# Reviewing a minibinder interface on a PPOX class F420-dependent oxidoreductase

A loop arginine dominated this site on the target, a PPOX class F420-dependent oxidoreductase from Actinomycetota, with polar and acidic side chains of an 83-residue minibinder gathered around it. All structures and outcomes here were predicted by a model, and none was measured experimentally.

Target sequence: MDTAELLAARTHGVLVTLKRDGRPQLSNVVYHFDGDRILVSVTDDRAKTRNLRRDPRVSFHVTSEDYWTYVVVEGDAELSEVAGDPHDSTVDELVELYRSIQGEHSDWSDFRRAMVAERRVVLRIPVERTYGQV

Starting binder: RLSSDEVFDILEDMVSRHPDELREVRRLIRRYRRAGRLTPSQLRRIYRQFLRSVDELGLSDDEDFNAMEDILEIIILTFDENQ

Here is the predicted structure of the unmutated complex.
Amino acid sequence: MDTAELLAARTHGVLVTLKRDGRPQLSNVVYHFDGDRILVSVTDDRAKTRNLRRDPRVSFHVTSEDYWTYVVVEGDAELSEVAGDPHDSTVDELVELYRSIQGEHSDWSDFRRAMVAERRVVLRIPVERTYGQV
Amino acid sequence: RLSSDEVFDILEDMVSRHPDELREVRRLIRRYRRAGRLTPSQLRRIYRQFLRSVDELGLSDDEDFNAMEDILEIIILTFDENQ
């Protein structure tokens, strides 16, 4: 098993962002690995998102359930525009992200409106460096 | 046995009036989700209400409140995965 295989096989990880004083804030998240980047749906006005707008450095931890294998991904975060319209490109990305994680939504029109109401953003983490045991 | 809408009304009222009661909020959401009494759409509406209530308290940077928000988000995104 290699790093890309572990990232593709899992859906849960720990996002590490930096608070104002430089201390890490760790967040349990659901993600999708598209072969190049780790993708996470976030809400613009959440603490982890504010941390990333101030300091884009991310560490992202993914492990097997038994802790025999794990990887840390390091990269500088990229954030999409905030979802502003149900048919903007951010919401299109959020639809595809949901489809990658969960499959078809029972009501895509309602989902698109919810993404706007929640002020959703796509967090993209390029895999710039890794370490761990795989 | 309560309907899905009745459960939603109880939870919406709880997160509006007592968002700082994190253990109770978490307990009720977990209980009603396990019982199949909440839809994904209802959970998303509870999440938005919780975010509004936390912001009104000035606690949007509090780590325990952010952890609860993370938990709600995970539940929404993985609702059908563990059913």

That arginine, target Arg46, shared a basic patch with target Lys48 and Arg50, faced by the binder's helix 4 and the loop before it. Binder helix 3 presented arginines to target Glu118, while the far end of helix 4 lay against target Val30 and Tyr98.

Each step made paired swaps in the running best and was compared with it. Target residues are labelled as such; all others belong to the binder.

## Helices 3 and 4 around the basic patch

The first step, Tyr47→Val/Asp70→Ile, gave a far poorer predicted binder. On helix 3, Tyr47 had hydrogen-bonded to target Thr43 and Arg46, whereas valine only grazed target Glu118. On helix 4, isoleucine rested against target Ser27 and Asn28 in place of Asp70's salt bridges to target Arg46 and Lys48. The binder also shifted, and neither swap could be blamed alone.

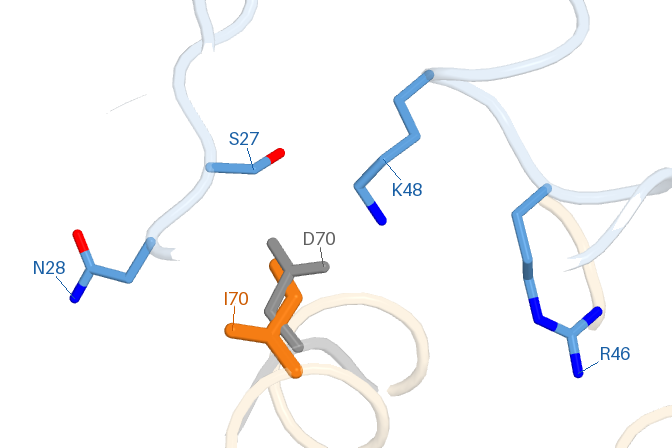
Asp70→Ile near target Ser27, Asn28, Arg46 and Lys48, with the old side chain gray, the new one orange and target residues blue. Each close-up shows one of several predicted models, with close polar atoms joined by dashes; only those that persist from model to model count as bonds in the text.

Arg48→Tyr/Ile74→Phe was predicted to be very harmful. Arg48 on helix 3 had formed a salt bridge with target Glu118, and Ile74 on helix 4 had covered target Asn28, Val29 and Val30. The variant could not be placed reliably, so there were no new contacts to interpret.

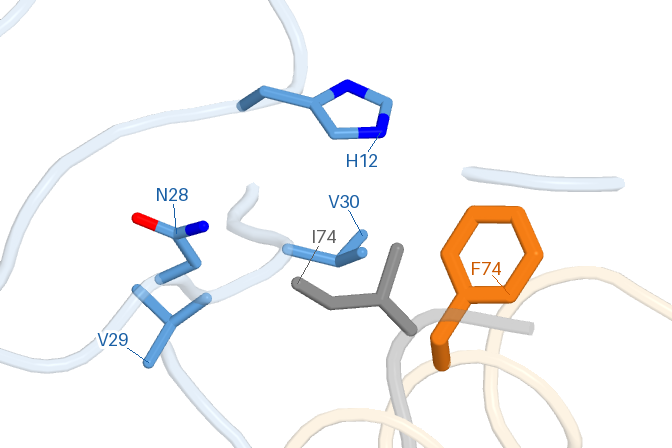
Ile74→Phe among target His12, Asn28, Val29 and Val30.

A much poorer predicted binder came from Arg48→Tyr/Asp70→Met. Tyrosine kept contact with target Ala117 but lost the bridge to target Glu118. Methionine lay along target Ser27, Val29 and Lys48 with no charge to offer the basic patch. The added packing apparently could not replace the ion pairs lost from both helices.

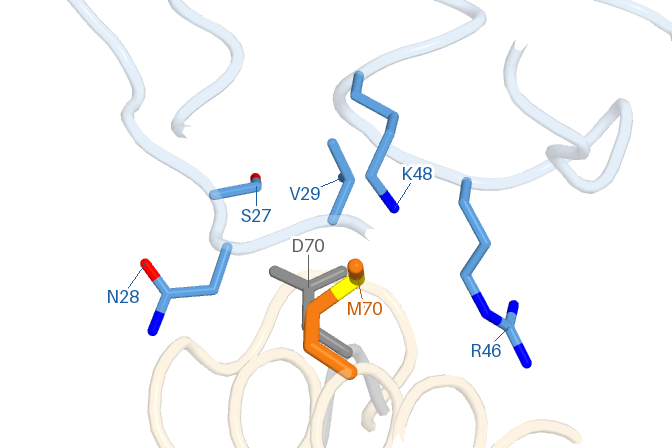
Asp70→Met beside target Ser27, Val29, Arg46 and Lys48.

Tyr47→Leu/Glu63→Asp made a better predicted binder and became the running best. Leucine gave up the tyrosine's hydrogen bonds and only brushed target Glu118 and Arg120, so those bonds seemed dispensable. On helix 4, the shorter Asp63 kept the salt bridge to target Lys19 and added a hydrogen bond to target Gln25. It may have positioned its carboxylate better, although the swaps were not tested separately.

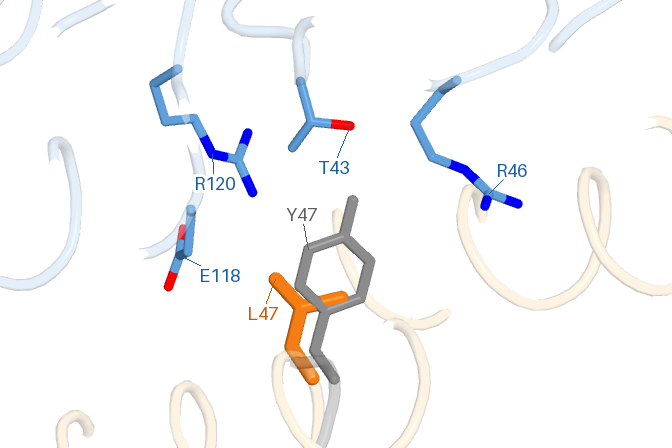
Tyr47→Leu with target Thr43, Arg46, Glu118 and Arg120.

## Helix 3 and the flanking contacts

Arg1→Asn/Leu51→Glu was predicted to do considerable harm. The N-terminal arginine had hydrogen-bonded to target Gln102, while asparagine found no lasting partner. On helix 3, position 51 traded packing against target Arg46 for a salt bridge with it. That attractive pairing came with losses elsewhere, including Leu77's contact with target Tyr98.

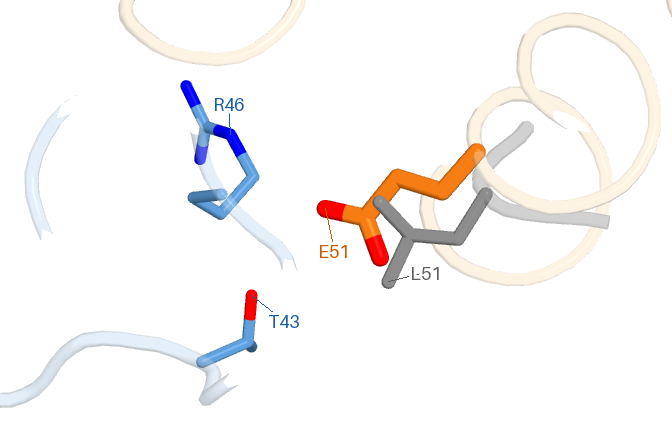
Leu51→Glu next to target Thr43 and Arg46.

With Ser41→His/Asp63→Tyr, the design was a far poorer predicted binder. Histidine, on helix 3, preserved the serine's hydrogen bond to target Asp110 and added packing there. Tyrosine lost the aspartate's links to target Lys19 and Gln25 and made no stable replacement, so removing that acid was the likelier cause.

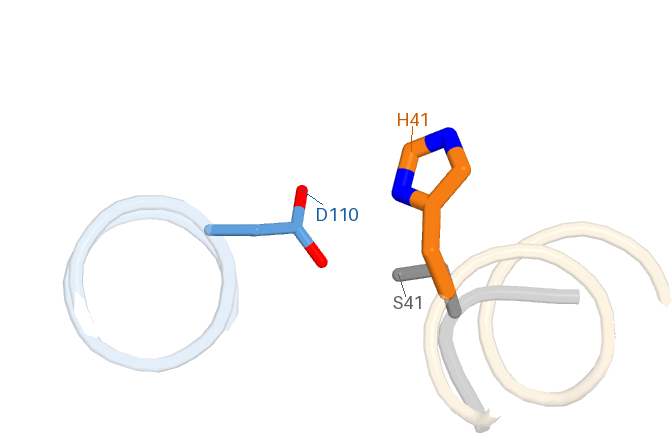
Ser41→His beside target Asp110.

The next step, Arg44→Lys/Phe65→Leu, was predicted to be harmful. On helix 3, lysine retained the salt bridge to target Glu118 but not the arginine's packing against target Phe111 and Met115, perhaps for want of the broad guanidinium group. Leu65 reached target Arg46, where phenylalanine had lacked steady contact. The binder shifted, and Arg48 ended up near the like charges of target Arg46 and Arg120.

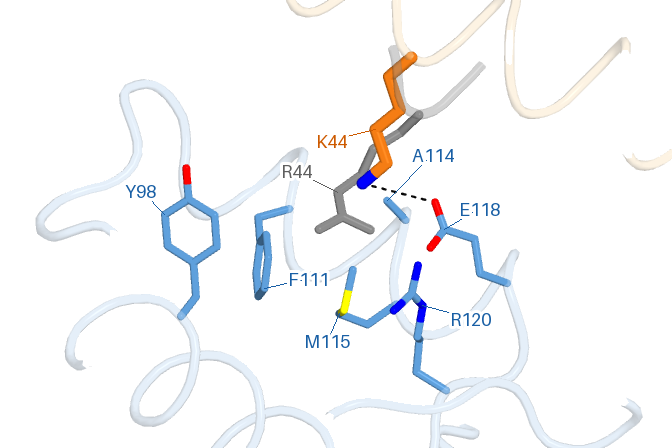
Arg44→Lys among target Phe111, Met115, Glu118 and Arg120.

Asp63→Asn/Leu77→Phe yielded a poorer predicted binder. Asparagine, similar in size to aspartate but neutral, scarcely engaged target Lys19 and Gln25. Late in helix 4, phenylalanine kept the leucine's packing with target Val30, Tyr98 and Ile101, and leaned on target Gln102 without the former backbone hydrogen bond. The missing charge was again a plausible cost.

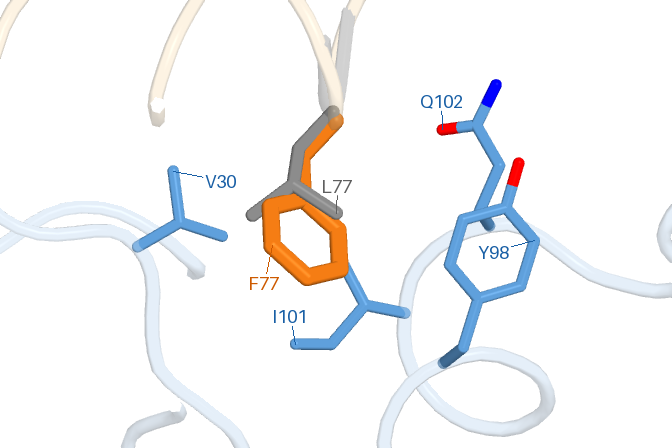
Leu77→Phe with target Val30, Tyr98, Ile101 and Gln102.

Predicted binding fell sharply with Arg44→Trp/Ser60→Phe. Tryptophan spread over target Phe111, Ala114, Met115 and Glu118 but could not form the arginine's salt bridge. In the loop, Phe60 lost the serine's backbone hydrogen bond to target Arg50, and neighbouring Asp61 lost its bridge to the same residue. Wider packing did not appear to compensate.

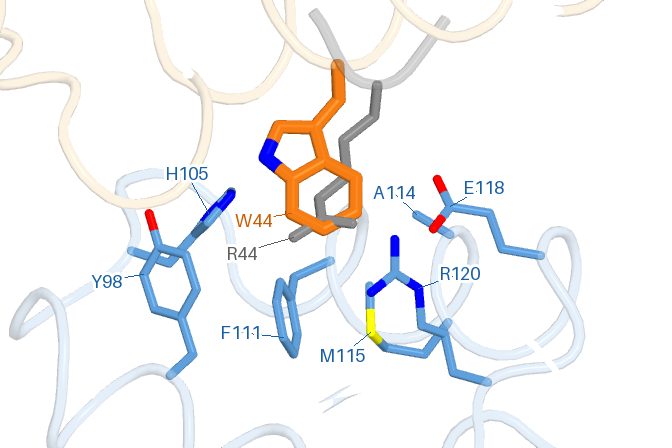
Arg44→Trp among target Phe111, Ala114, Met115 and Glu118.

Arg1→Thr/Glu81→Thr, in the terminal loops, was predicted to be severely harmful. Position 1 lost its hydrogen bond to target Gln102, and position 81 went from skimming target Ser106 to skimming target Gln102. Ser60 and Asp61 also released target Arg50. The modest local changes did not explain so large a drop.

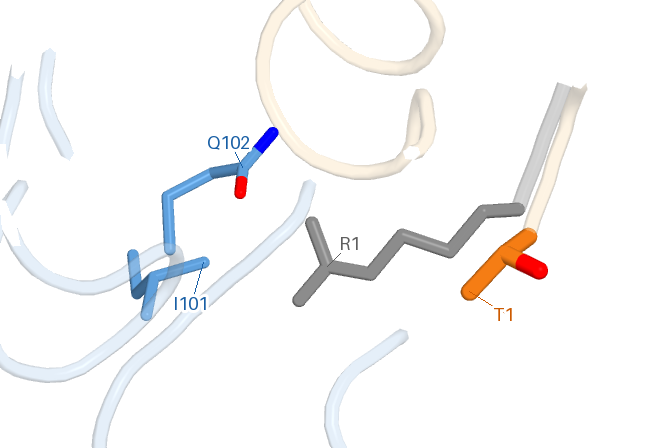
Arg1→Thr near target Ile101 and Gln102.

Ser41→Arg/Glu69→Leu was predicted to be helpful, and both swaps joined Leu47 and Asp63 in the running best. Arginine turned the hydrogen bond with target Asp110 into a salt bridge. On helix 4, leucine gave up Glu69's bridge to target Arg46 but still lay against it. With Asp70 already pairing that charge, a nonpolar neighbour may have sufficed, though either swap could have supplied the gain.

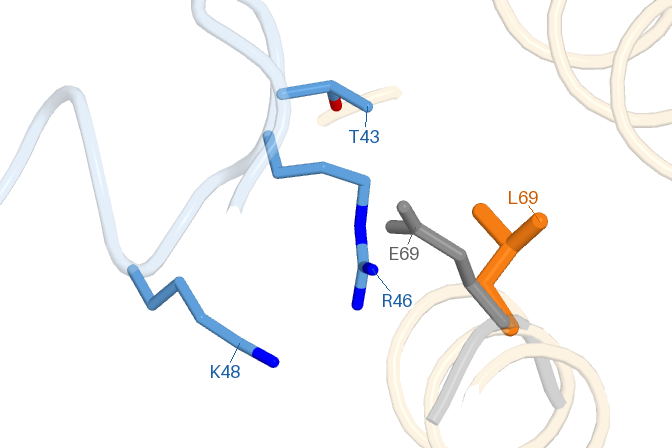
Glu69→Leu beside target Thr43, Arg46 and Lys48.

## The hydrophobic patch and target Arg120

Arg48→Leu/Leu77→Thr was predicted to be harmless but no advance, so the running best stood. Leu48 stayed against target Ala117 and Glu118 without the salt bridge. Thr77 held target Val30 and the backbone hydrogen bond to target Gln102 but no longer reached target Tyr98. New packing of Arg44 and Leu47 against target Glu118 may have offset these losses.

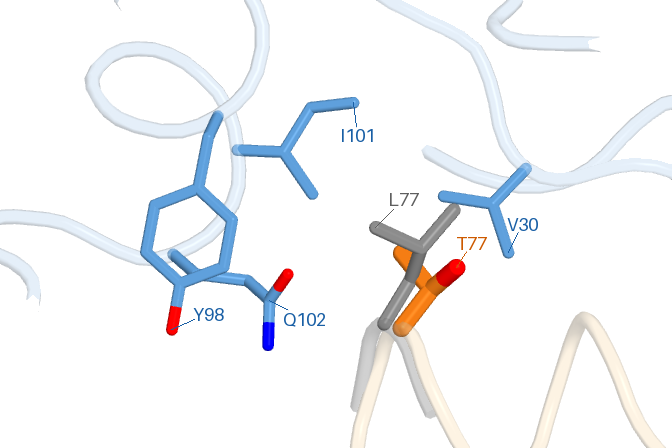
Leu77→Thr with target Val30, Tyr98, Ile101 and Gln102.

Asp63→Glu/Glu73→Lys produced a far poorer predicted binder. No trustworthy placement emerged for it. Asp63 had engaged target Lys19 and Gln25, and Glu73 on helix 4 had bridged to target Arg120. Since the starting design had accommodated Glu63, suspicion fell mainly on Lys73, which would have faced a like charge.

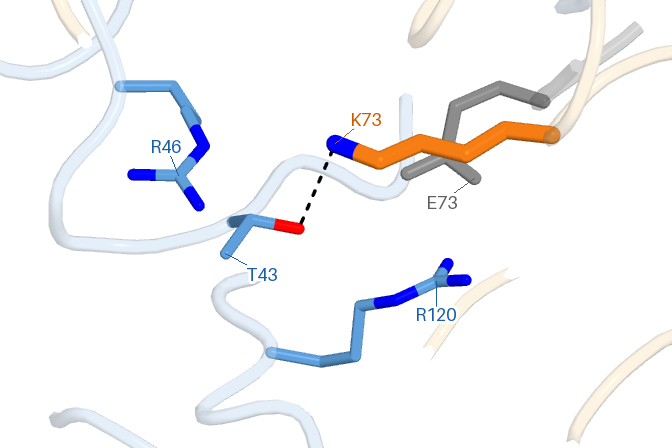
Glu73→Lys near target Thr43, Arg46 and Arg120.

After Arg1→Tyr/Leu47→Gln, the design was a poorer predicted binder. Neither arginine nor tyrosine at position 1 made lasting contact in this background. Glutamine replaced the leucine's glancing contacts with a hydrogen bond to target Arg120, while Leu77 came away from target Tyr98. These contacts offered no clear reason for the decline.

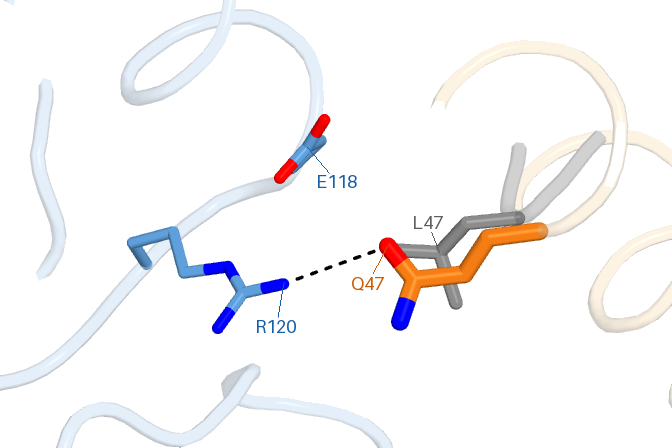
Leu47→Gln beside target Glu118 and Arg120.

Arg44→Glu/Glu73→Asp was predicted to be harmful. Glu44 abandoned target Phe111 and Glu118, hydrogen-bonded to target His105 and sat near the like charge of target Asp110; Arg48 lost its salt bridge too. Asp73 kept the bridge to target Arg120 and added one to target Arg46, which left the charge reversal at 44 as the more probable cause.

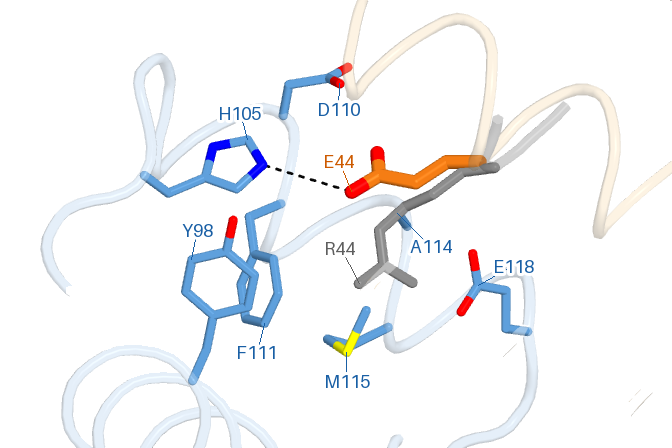
Arg44→Glu among target His105, Asp110, Phe111 and Glu118.

## Along helix 4

The step Asn66→Ser/Asp70→Glu gave a much poorer predicted binder. Serine kept only the backbone hydrogen bond to target Arg46, losing the one from asparagine's side chain. Glu70 still bridged to target Lys48 but left target Arg46, hydrogen-bonding instead to target Ser27 and the backbone of target Asn28. Both swaps removed bonds to the central arginine, suggesting that reach mattered as well as charge.

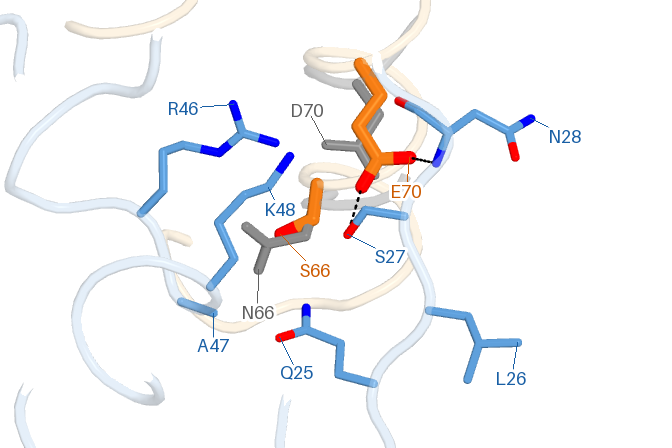
Asn66→Ser/Asp70→Glu with target Ser27, Asn28, Arg46 and Lys48.

Arg1→His/Ile76→His lowered predicted binding. Position 1 remained without a steady partner, and position 76 exchanged a faint contact with target Gln102 for faint ones with target Glu118 and Arg120. Arg44 moved its salt bridge from target Glu118 to target Asp110, so the harm may have been indirect.

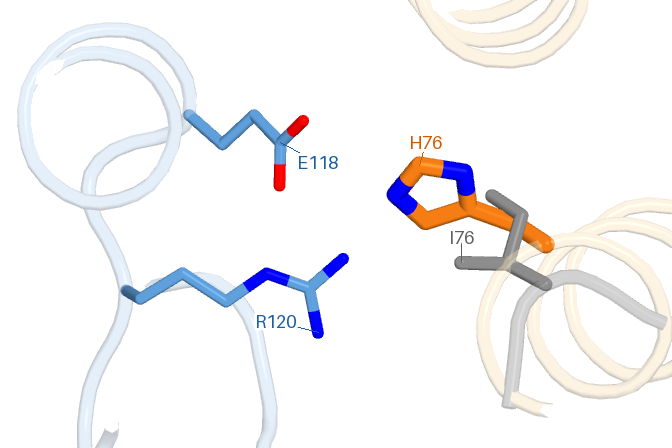
Ile76→His near target Glu118 and Arg120.

Arg41→Lys/Leu77→Phe left predicted binding about level and was not carried forward. Lysine preserved the salt bridge to target Asp110. Phenylalanine kept target Val30 and exchanged target Tyr98 for packing with target His12, Ile101 and Gln102, while Ile74 lost touch with target Val30. The larger ring seemed to redistribute packing without improving it.

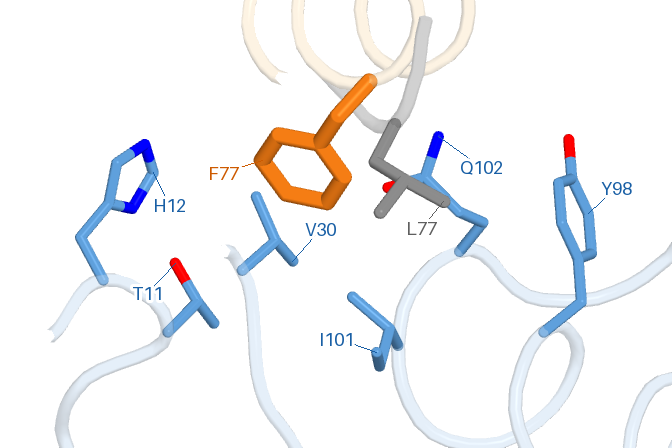
Leu77→Phe among target His12, Val30, Tyr98, Ile101 and Gln102.

## The whole interface

The best design overall carried Ser41→Arg/Tyr47→Leu/Glu63→Asp/Glu69→Leu. It was a far better predicted binder than the start, with a confidently modelled interface.

Final binder: RLSSDEVFDILEDMVSRHPDELREVRRLIRRYRRAGRLTPRQLRRILRQFLRSVDELGLSDDDDFNAMLDILEIIILTFDENQ

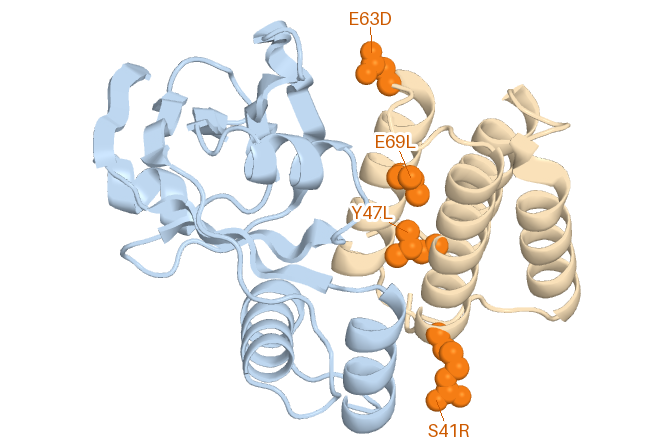
The final complex, with the target pale blue, the binder pale orange and side chains that differ from the start as orange spheres.

On helix 4, the predictions favored precisely placed polar groups: Asn66 at target Arg46, Asp70 between target Arg46 and Lys48, Asp63 at target Lys19 and Gln25, and an acid at 73 for target Arg120. In the preceding loop, Ser60 and Asp61 held target Arg50. Nonpolar support came from Leu69 against target Arg46, and from Ile74 and Leu77 around target Val30, with some freedom of size at 77.

On helix 3, they favored a positive side chain at 41 for target Asp110, arginine at 44 for target Phe111 and Glu118, and leucine at 47. Position 48 accommodated arginine or leucine against target Ala117 and Glu118.

Because swaps came in pairs, these assignments remained inferences. The predictions disfavored designs that neutralized 63 or 70, lengthened 70 while shortening 66, reversed the charge at 44 or 73, or replaced polar anchors with bulky aromatics. Every design that replaced Arg1 also fared worse, for reasons the contacts left unclear.